# Mutating a nanobody against a SnoaL-like protein

The starting design was a 122-residue nanobody set against a SnoaL-like protein from Nocardiopsis. Every structure and outcome here was predicted by computer, and none was tested experimentally.

Target sequence: MTTTAESLHLYLTRYPKEMVSAAEDPEAVVDRYFTPDYMFLSDGVAQDRRRLLAHARAVRRKAPETDLEVQETVVEGRRVSARYTVRATINGRRMDTEIYMFGEMADDGRLSRLDQITRVLKRPTE

Starting nanobody: QVQLVESGGGLVQAGGSLRLSCAASGSILSELDMGWYRQAPGKQRELVAVIEPDGDTFYADSVEGRSTISSDNAKNTVYLQLSSLKPEDTAVYYCNAGYEDMLGGGLAYAYWGQGTQVTVSS

Structure prediction before any mutation:
Amino acid sequence: MTTTAESLHLYLTRYPKEMVSAAEDPEAVVDRYFTPDYMFLSDGVAQDRRRLLAHARAVRRKAPETDLEVQETVVEGRRVSARYTVRATINGRRMDTEIYMFGEMADDGRLSRLDQITRVLKRPTE
Amino acid sequence: QVQLVESGGGLVQAGGSLRLSCAASGSILSELDMGWYRQAPGKQRELVAVIEPDGDTFYADSVEGRSTISSDNAKNTVYLQLSSLKPEDTAVYYCNAGYEDMLGGGLAYAYWGQGTQVTVSS
Repeated sequence: MTTTAESLHLYLTRYPKEMVSAAEDPEAVVDRYFTPDYMFLSDGVAQDRRRLLAHARAVRRKAPETDLEVQETVVEGRRVSARYTVRATINGRRMDTEIYMFGEMADDGRLSRLDQITRVLKRPTE
Repeated sequence: QVQLVESGGGLVQAGGSLRLSCAASGSILSELDMGWYRQAPGKQRELVAVIEPDGDTFYADSVEGRSTISSDNAKNTVYLQLSSLKPEDTAVYYCNAGYEDMLGGGLAYAYWGQGTQVTVSS
């Protein structure tokens, strides 16, 4: 049985890697972490299922590598928030992004709501 | 510094067509994802279309089959052709450029234009 805090930690540290891994279909990954009717805003833009899947497929073709570091979390009931860093390489270009998120977890540990903003810490070099 | 300037908006009757243009300063089209977003009054800004440096495209469900995003690297310009316009397409349309990120659909380091109004009358 997974607590809300454990579910948040799995999302923050595993979802990014699973989403871009060739080991399983991205549909299975989205369904593992998000409820069927989830709402996800990133930088004010909705990220529906079709967009998430298309983006994951595009990134997967570009030799993605990623490392995750969680700086802060807060959990109150099913409401969650976090600050974490995704350090990514895509097509040989490194970009480090800090993410601030607020969300709500369903009883089964999947996200039903996610609202995040991003801040770039390191731009790709030429 | 990247500056994006949209043009081509205006008033059009339902069923009509419009071509939006986004002129970019500098030679950014070969390096950045370019996109079009829109925001209707009282609504969240939503994706319309994205074109990647390699030419791959993505279209929102609401405009798929009715829109084409394209680029002209010689002119540093990205176009959005909209057809079969509906009153629901009324919005301010924004050009966007950004580096591809892992999770957020290419919005990291996003540069935004000022927007161009599209109004579709019934």

Residues are numbered sequentially along each chain, without an antibody numbering scheme.

The nanobody's CDR2 and neighboring framework lay along a positively charged target helix, where its E52, D56, D61 and E64 formed salt bridges with the target's K62, R61 and R50. CDR3 supplied much of the hydrophobic contact: M102 nestled among target residues including V20, V86, A88 and I90, while Y99, Y109 and Y111 met the target's tail around R123 and P124.

Each candidate was made from the best design so far, called the parent sequence, and compared with it. All mutations were in the nanobody.

## V50->Q + F58->Q

The CDR2 pair V50->Q + F58->Q left computed binding about level. F58 had rested against the target's R50, R51 and A54, while V50 only grazed R51. Both glutamines hydrogen-bonded to R51, and the nanobody moved, losing its salt bridges to the target's K62 and gaining one to R61. The new polar contacts seem to have roughly repaid the lost aromatic packing.

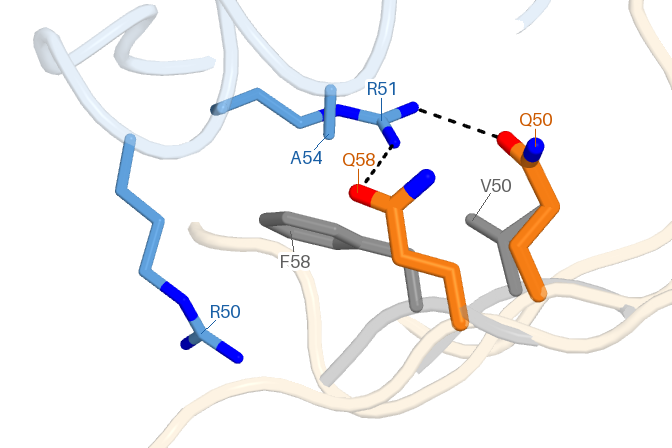
V50->Q + F58->Q beside the target's R50, R51 and A54, with old side chains in gray, new ones in orange and target residues in blue. These views use one predicted model apiece and draw its polar contacts as dashes; the text goes by what most predictions agree on, which may be fewer bonds.

## D54->P

With D54->P in CDR2, the predicted stability of the complex was essentially unchanged. Aspartate and proline alike only brushed the target's K62, so there was probably little to lose. Nearby, the nanobody's E52 swapped its salt bridge from the target's K62 to R51.

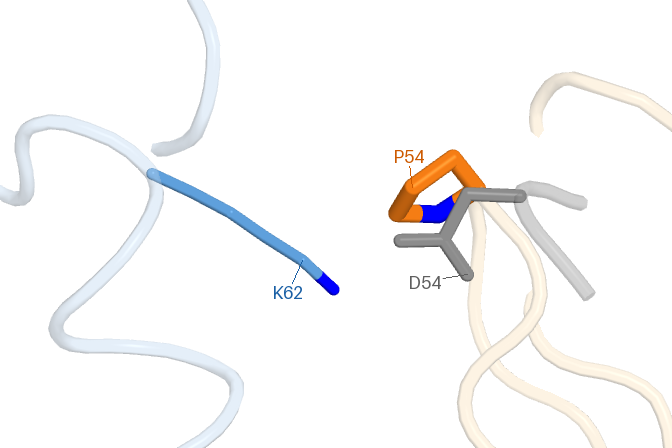
D54->P and the target's K62.

## Y99->D

Y99->D, in CDR3, was predicted to destabilize the complex. The tyrosine had lain against the target's R93 and P124, whereas aspartate touched M95 instead. A negative charge might look attractive near arginines, but it gained no salt bridge, and the ring's broad surface was likely worth more.

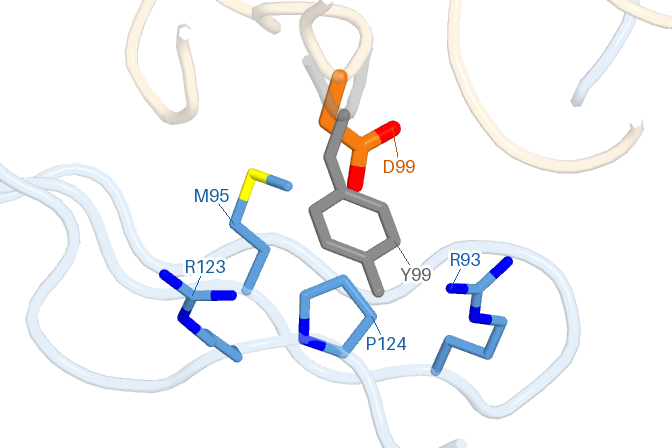
Y99->D with the target's R93, M95, R123 and P124.

## Y59->D + Y99->D

Combining Y59->D + Y99->D sent computed binding sharply down. In the parent sequence, the backbone of CDR2's Y59 hydrogen-bonded to the target's R50. This candidate could not be placed reliably on the target, leaving no new contacts to interpret. Since Y99->D alone had done less harm, Y59->D probably added to the damage.

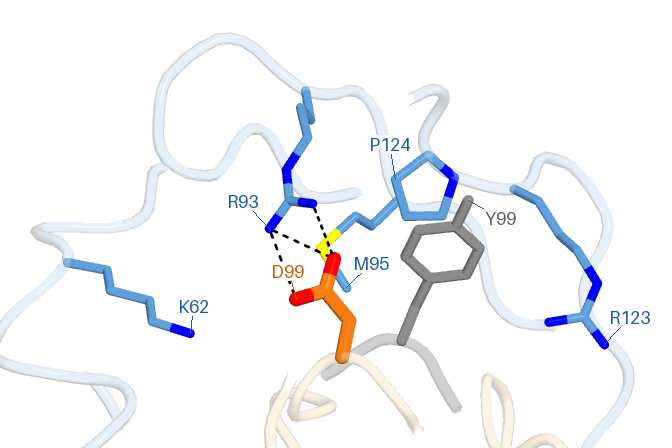
The Y99->D site with the target's K62, R93, M95, R123 and P124.

## Y99->W + Y111->I

The CDR3 mutations Y99->W + Y111->I lowered computed binding. Tryptophan, though aromatic, also traded the target's R93 and P124 for M95. Isoleucine has no hydroxyl to keep Y111's hydrogen bond to the target's R123, and it found no lasting partner. Both mutations loosened the hold on the target's tail, so either could have been responsible.

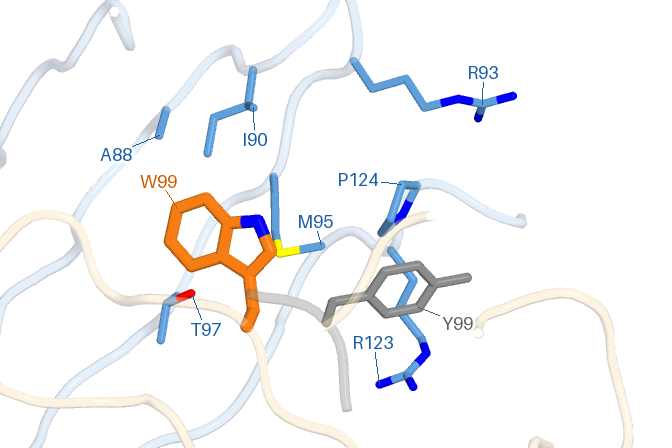
Y99->W among target residues including R93, M95, R123 and P124.

## M102->L + L107->P

M102->L + L107->P, both in CDR3, made little difference to computed binding. Leucine gave up methionine's extensive hydrophobic surroundings and touched the target's M95. Position 107 left the target's V45 for H55 as the nanobody repositioned. A loss may have offset a gain, but this candidate alone could not separate them.

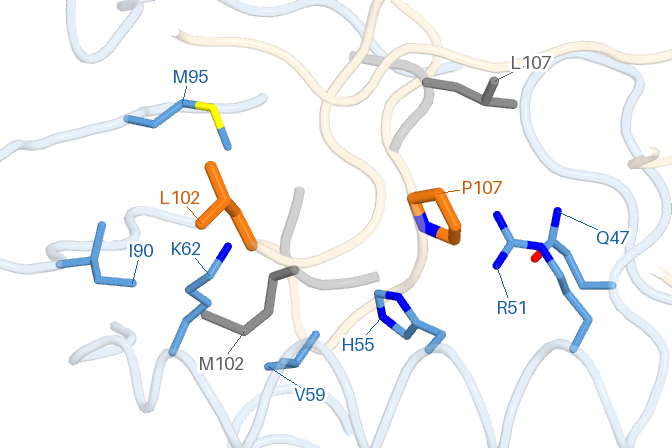
M102->L + L107->P near the target's H55, I90 and M95.

## Y99->V + G104->R

Computed binding went down with Y99->V + G104->R. In CDR3, G104 had skimmed the target's S42, Q47 and H55. Arginine stretched to the target's Y11, Y15, P16 and Y84, hydrogen-bonding to Y84 and the backbone of Y11 and L12. However, the nanobody changed position, M102 lost the target's V20 and T66, and V99 exchanged the target's R93 and P124 for M95. The arginine's new contacts apparently could not cover the combined cost.

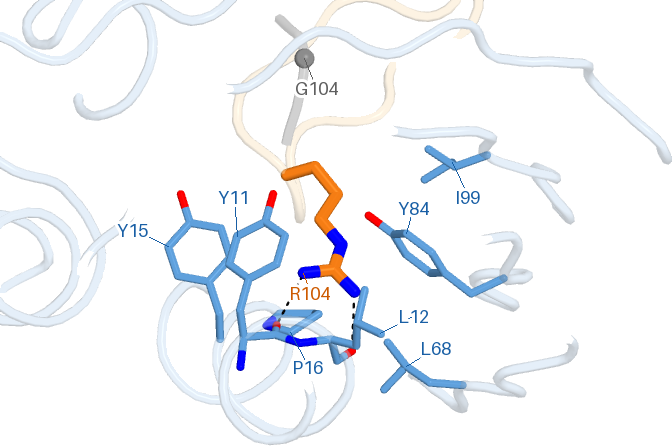
G104->R near the target's Y11, L12, Y15 and Y84, with the old nanobody overlaid on the new pose.

## L107->P

On its own, L107->P was predicted to stabilize the complex. Leucine had touched the target's V45, but proline sat against H55, and the nanobody settled differently. Its framework R45 gained a backbone-to-backbone hydrogen bond with the target's A46, and E52 switched from the target's K62 to R61.

Proline restricts the backbone and may have held CDR3 in a shape suited to this placement. The result also suggests that M102->L had cancelled the benefit earlier. This candidate became the parent sequence.

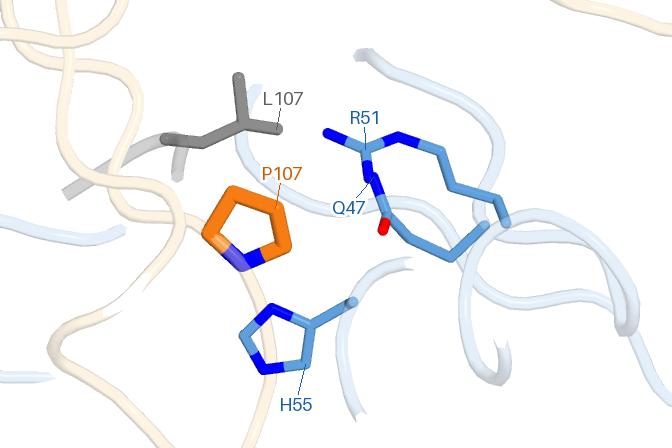
L107->P with the target's Q47, R51 and H55, the old nanobody superimposed on the new pose.

## G106->S

G106->S, next to the proline in CDR3, was predicted to destabilize the complex severely. Glycine's backbone had hydrogen-bonded to the target's H55, while serine bonded to S42 and Q116 on the target's strands instead. Losing the H55 bond may have mattered, although that exchange hardly explains so large a drop.

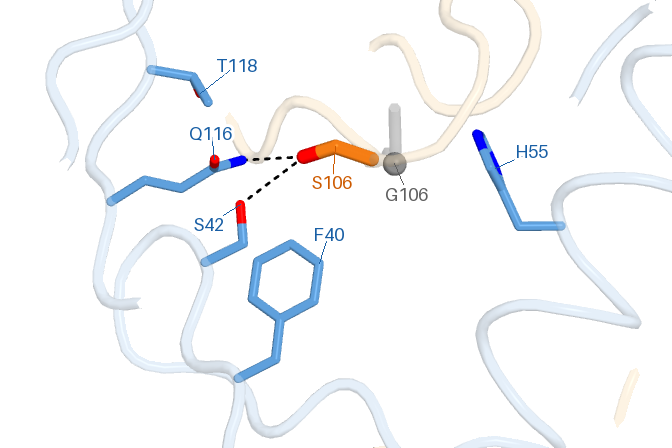
G106->S with the target's F40, S42, H55, Q116 and T118.

## G104->V

G104->V brought computed binding down. Glycine had made only glancing contacts with the target's helices. Valine pressed against the target's V86, T97, I99 and T118, but its neighbor L103 lost V86, T97 and a backbone hydrogen bond to H55. The added side chain seems to have displaced a residue that was already well seated.

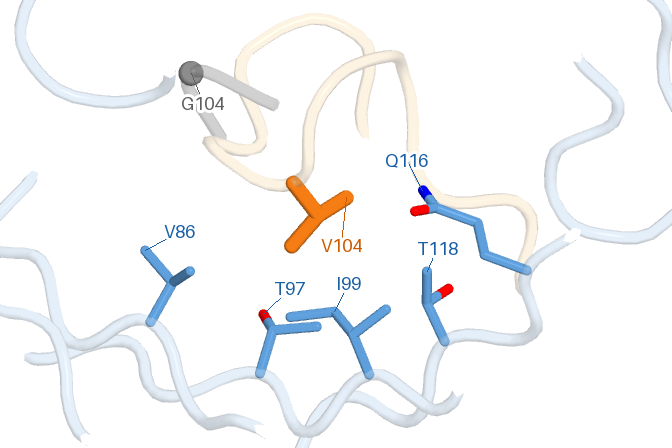
G104->V by the target's V86, T97, I99, Q116 and T118, with the old nanobody aligned to the new pose.

## D54->R + Y99->I

For D54->R + Y99->I, computed binding fell steeply. D54 had no consistent partner, and arginine there put a positive charge close to the target's R61. Isoleucine kept Y99's contacts with the target's M95 and V120 but lost P124. Repulsion and reduced packing were both plausible causes.

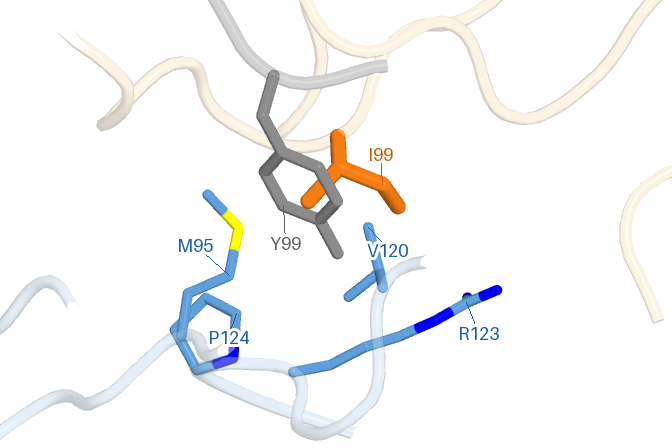
Y99->I with the target's M95, V120, R123 and P124.

## S30->R + G106->S

Together, S30->R + G106->S raised computed binding. This time S106 kept the backbone hydrogen bond to the target's H55 while also touching F40 and bonding to Q116. The backbone of neighboring G105 gained bonds to the target's Y15 and H55.

Position 30, in CDR1, had no stable target contact as either serine or arginine. The contacts therefore do not explain how S30->R changed the fate of a mutation that had fared so poorly alone. Both mutations were carried into the parent sequence.

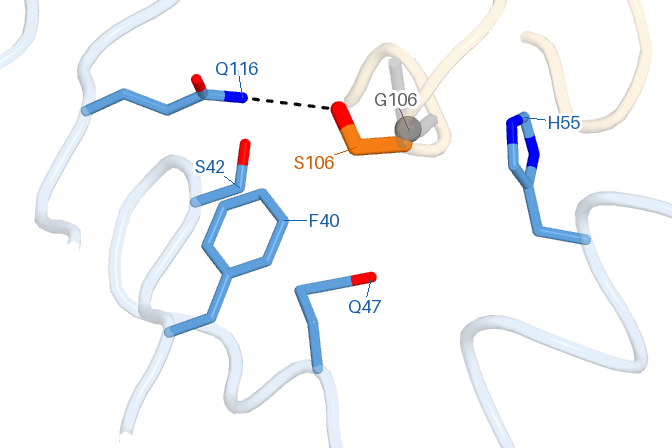
G106->S beside the target's F40, S42, Q47, H55 and Q116.

## Y99->V

Y99->V by itself was predicted to destabilize the complex greatly. Tyrosine had spanned the target's M95 and P124, and valine reached only M95. Framework hydrogen bonds to the target's R51 and A46 disappeared too. As with the other replacements here, losing the tyrosine's fit against P124 was a likely part of the cost.

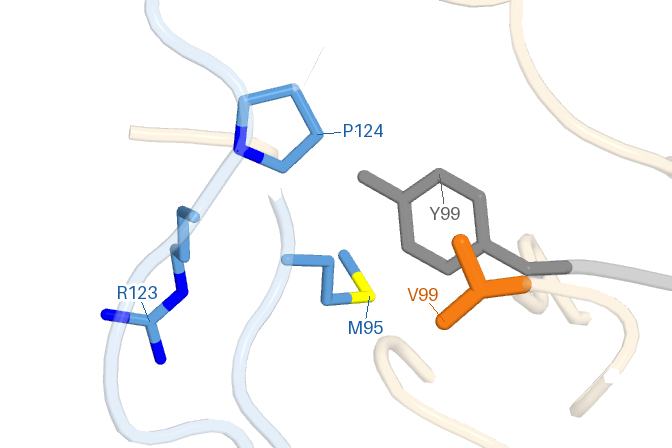
Y99->V with the target's M95, R123 and P124.

## S106->R + A110->S

A large drop in computed binding followed S106->R + A110->S in CDR3. Arginine lost serine's contacts with the target's F40, H55 and Q116 and merely brushed D43, while position 110 lost a faint contact with the target's V120. The nanobody also moved. Arginine was probably too bulky for this spot, though it was not tested alone.

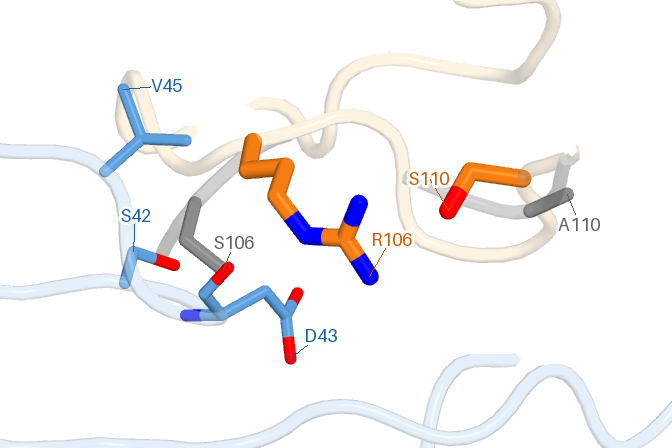
S106->R + A110->S near the target's S42, D43 and V45, with the old nanobody overlaid on the new pose.

## E52->Y + A108->V

E52->Y + A108->V was predicted to stabilize the complex. In CDR2, tyrosine gave up glutamate's salt bridge to the target's R61 and leaned on A58, while the nanobody's D54 took over the pairing with R61. In CDR3, valine made firm contact with the target's M95, which alanine had only grazed. The nanobody's E31 also gained a salt bridge to the target's R93.

The pair appears to have added hydrophobic contact while keeping R61 paired, though neither mutation can be credited separately. Both joined the parent sequence.

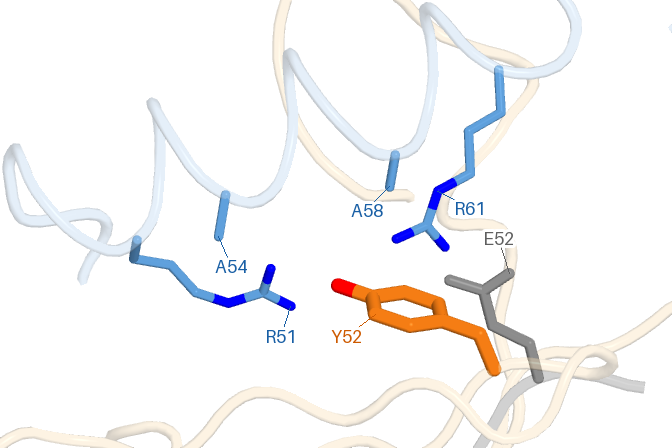
E52->Y with the target's R51, A54, A58 and R61.

## M102->P + G104->V

With M102->P + G104->V in CDR3, computed binding went far down. Proline kept methionine's contacts with the target's A88, I90 and M95 and added V59 and P64. Valine met the target's T97 and I99, but its backbone bonded to Q116 in place of H55. Farther away, the nanobody's Y37 and L47 lost the target's R51, and Y52 lost A58. Reshaping the loop seems to have unseated the rest of the interface.

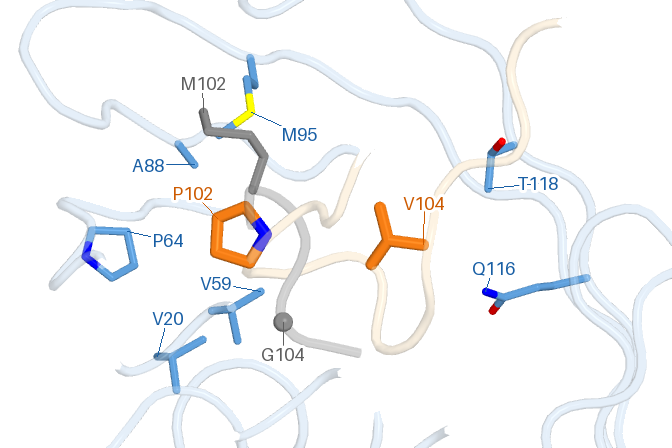
M102->P + G104->V among the target's V59, P64, A88, M95 and Q116.

## The resulting design

The best design carried S30->R + E52->Y + G106->S + L107->P + A108->V. Its computed binding was far above that of the starting design, and its interface was predicted with confidence.

Final nanobody: QVQLVESGGGLVQAGGSLRLSCAASGSILRELDMGWYRQAPGKQRELVAVIYPDGDTFYADSVEGRSTISSDNAKNTVYLQLSSLKPEDTAVYYCNAGYEDMLGGSPVYAYWGQGTQVTVSS

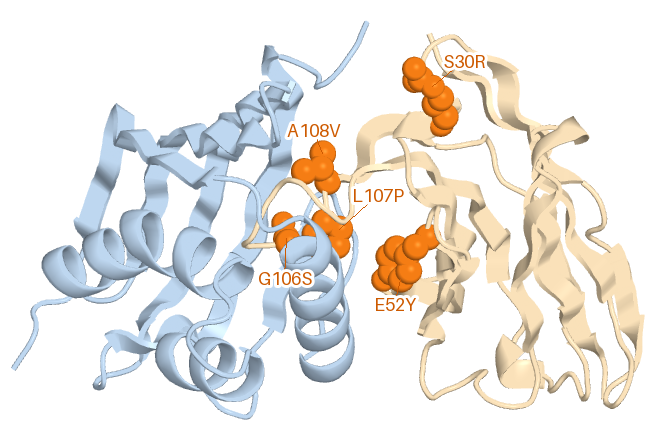
The final complex, with the target in pale blue, the nanobody in pale orange and the mutated side chains as orange spheres.

## What this target wants from a binder

The predictions favored a CDR3 with hydrophobic side chains against the target's strands: M102 on A88, I90 and M95, L103 on V86, T97 and I99, and V108 on M95. They also favored a compact stretch from G104 to P107, with proline against the target's H55 and backbone hydrogen bonds to that histidine. Glycine suited position 104 best, and serine at 106 was favored only alongside the nanobody's R30.

Along the target's basic helix, the preferred design placed acidic residues D54 and D56 at R61, D61 and E64 at R50, E100 at R51 and D101 at K62. Its Y52 and F58 added aromatic packing, although F58 could be exchanged in a double glutamine mutant at little predicted cost. At the target's tail, the predictions favored Y99 against P124, and the design kept Y111 bonded to R123.

The predictions argued against replacing the nanobody's Y99 or adding a side chain at 104. Less firmly, because these came only in pairs, they disfavored arginine at 54 or 106, aspartate at 59, isoleucine at 111 and replacing M102.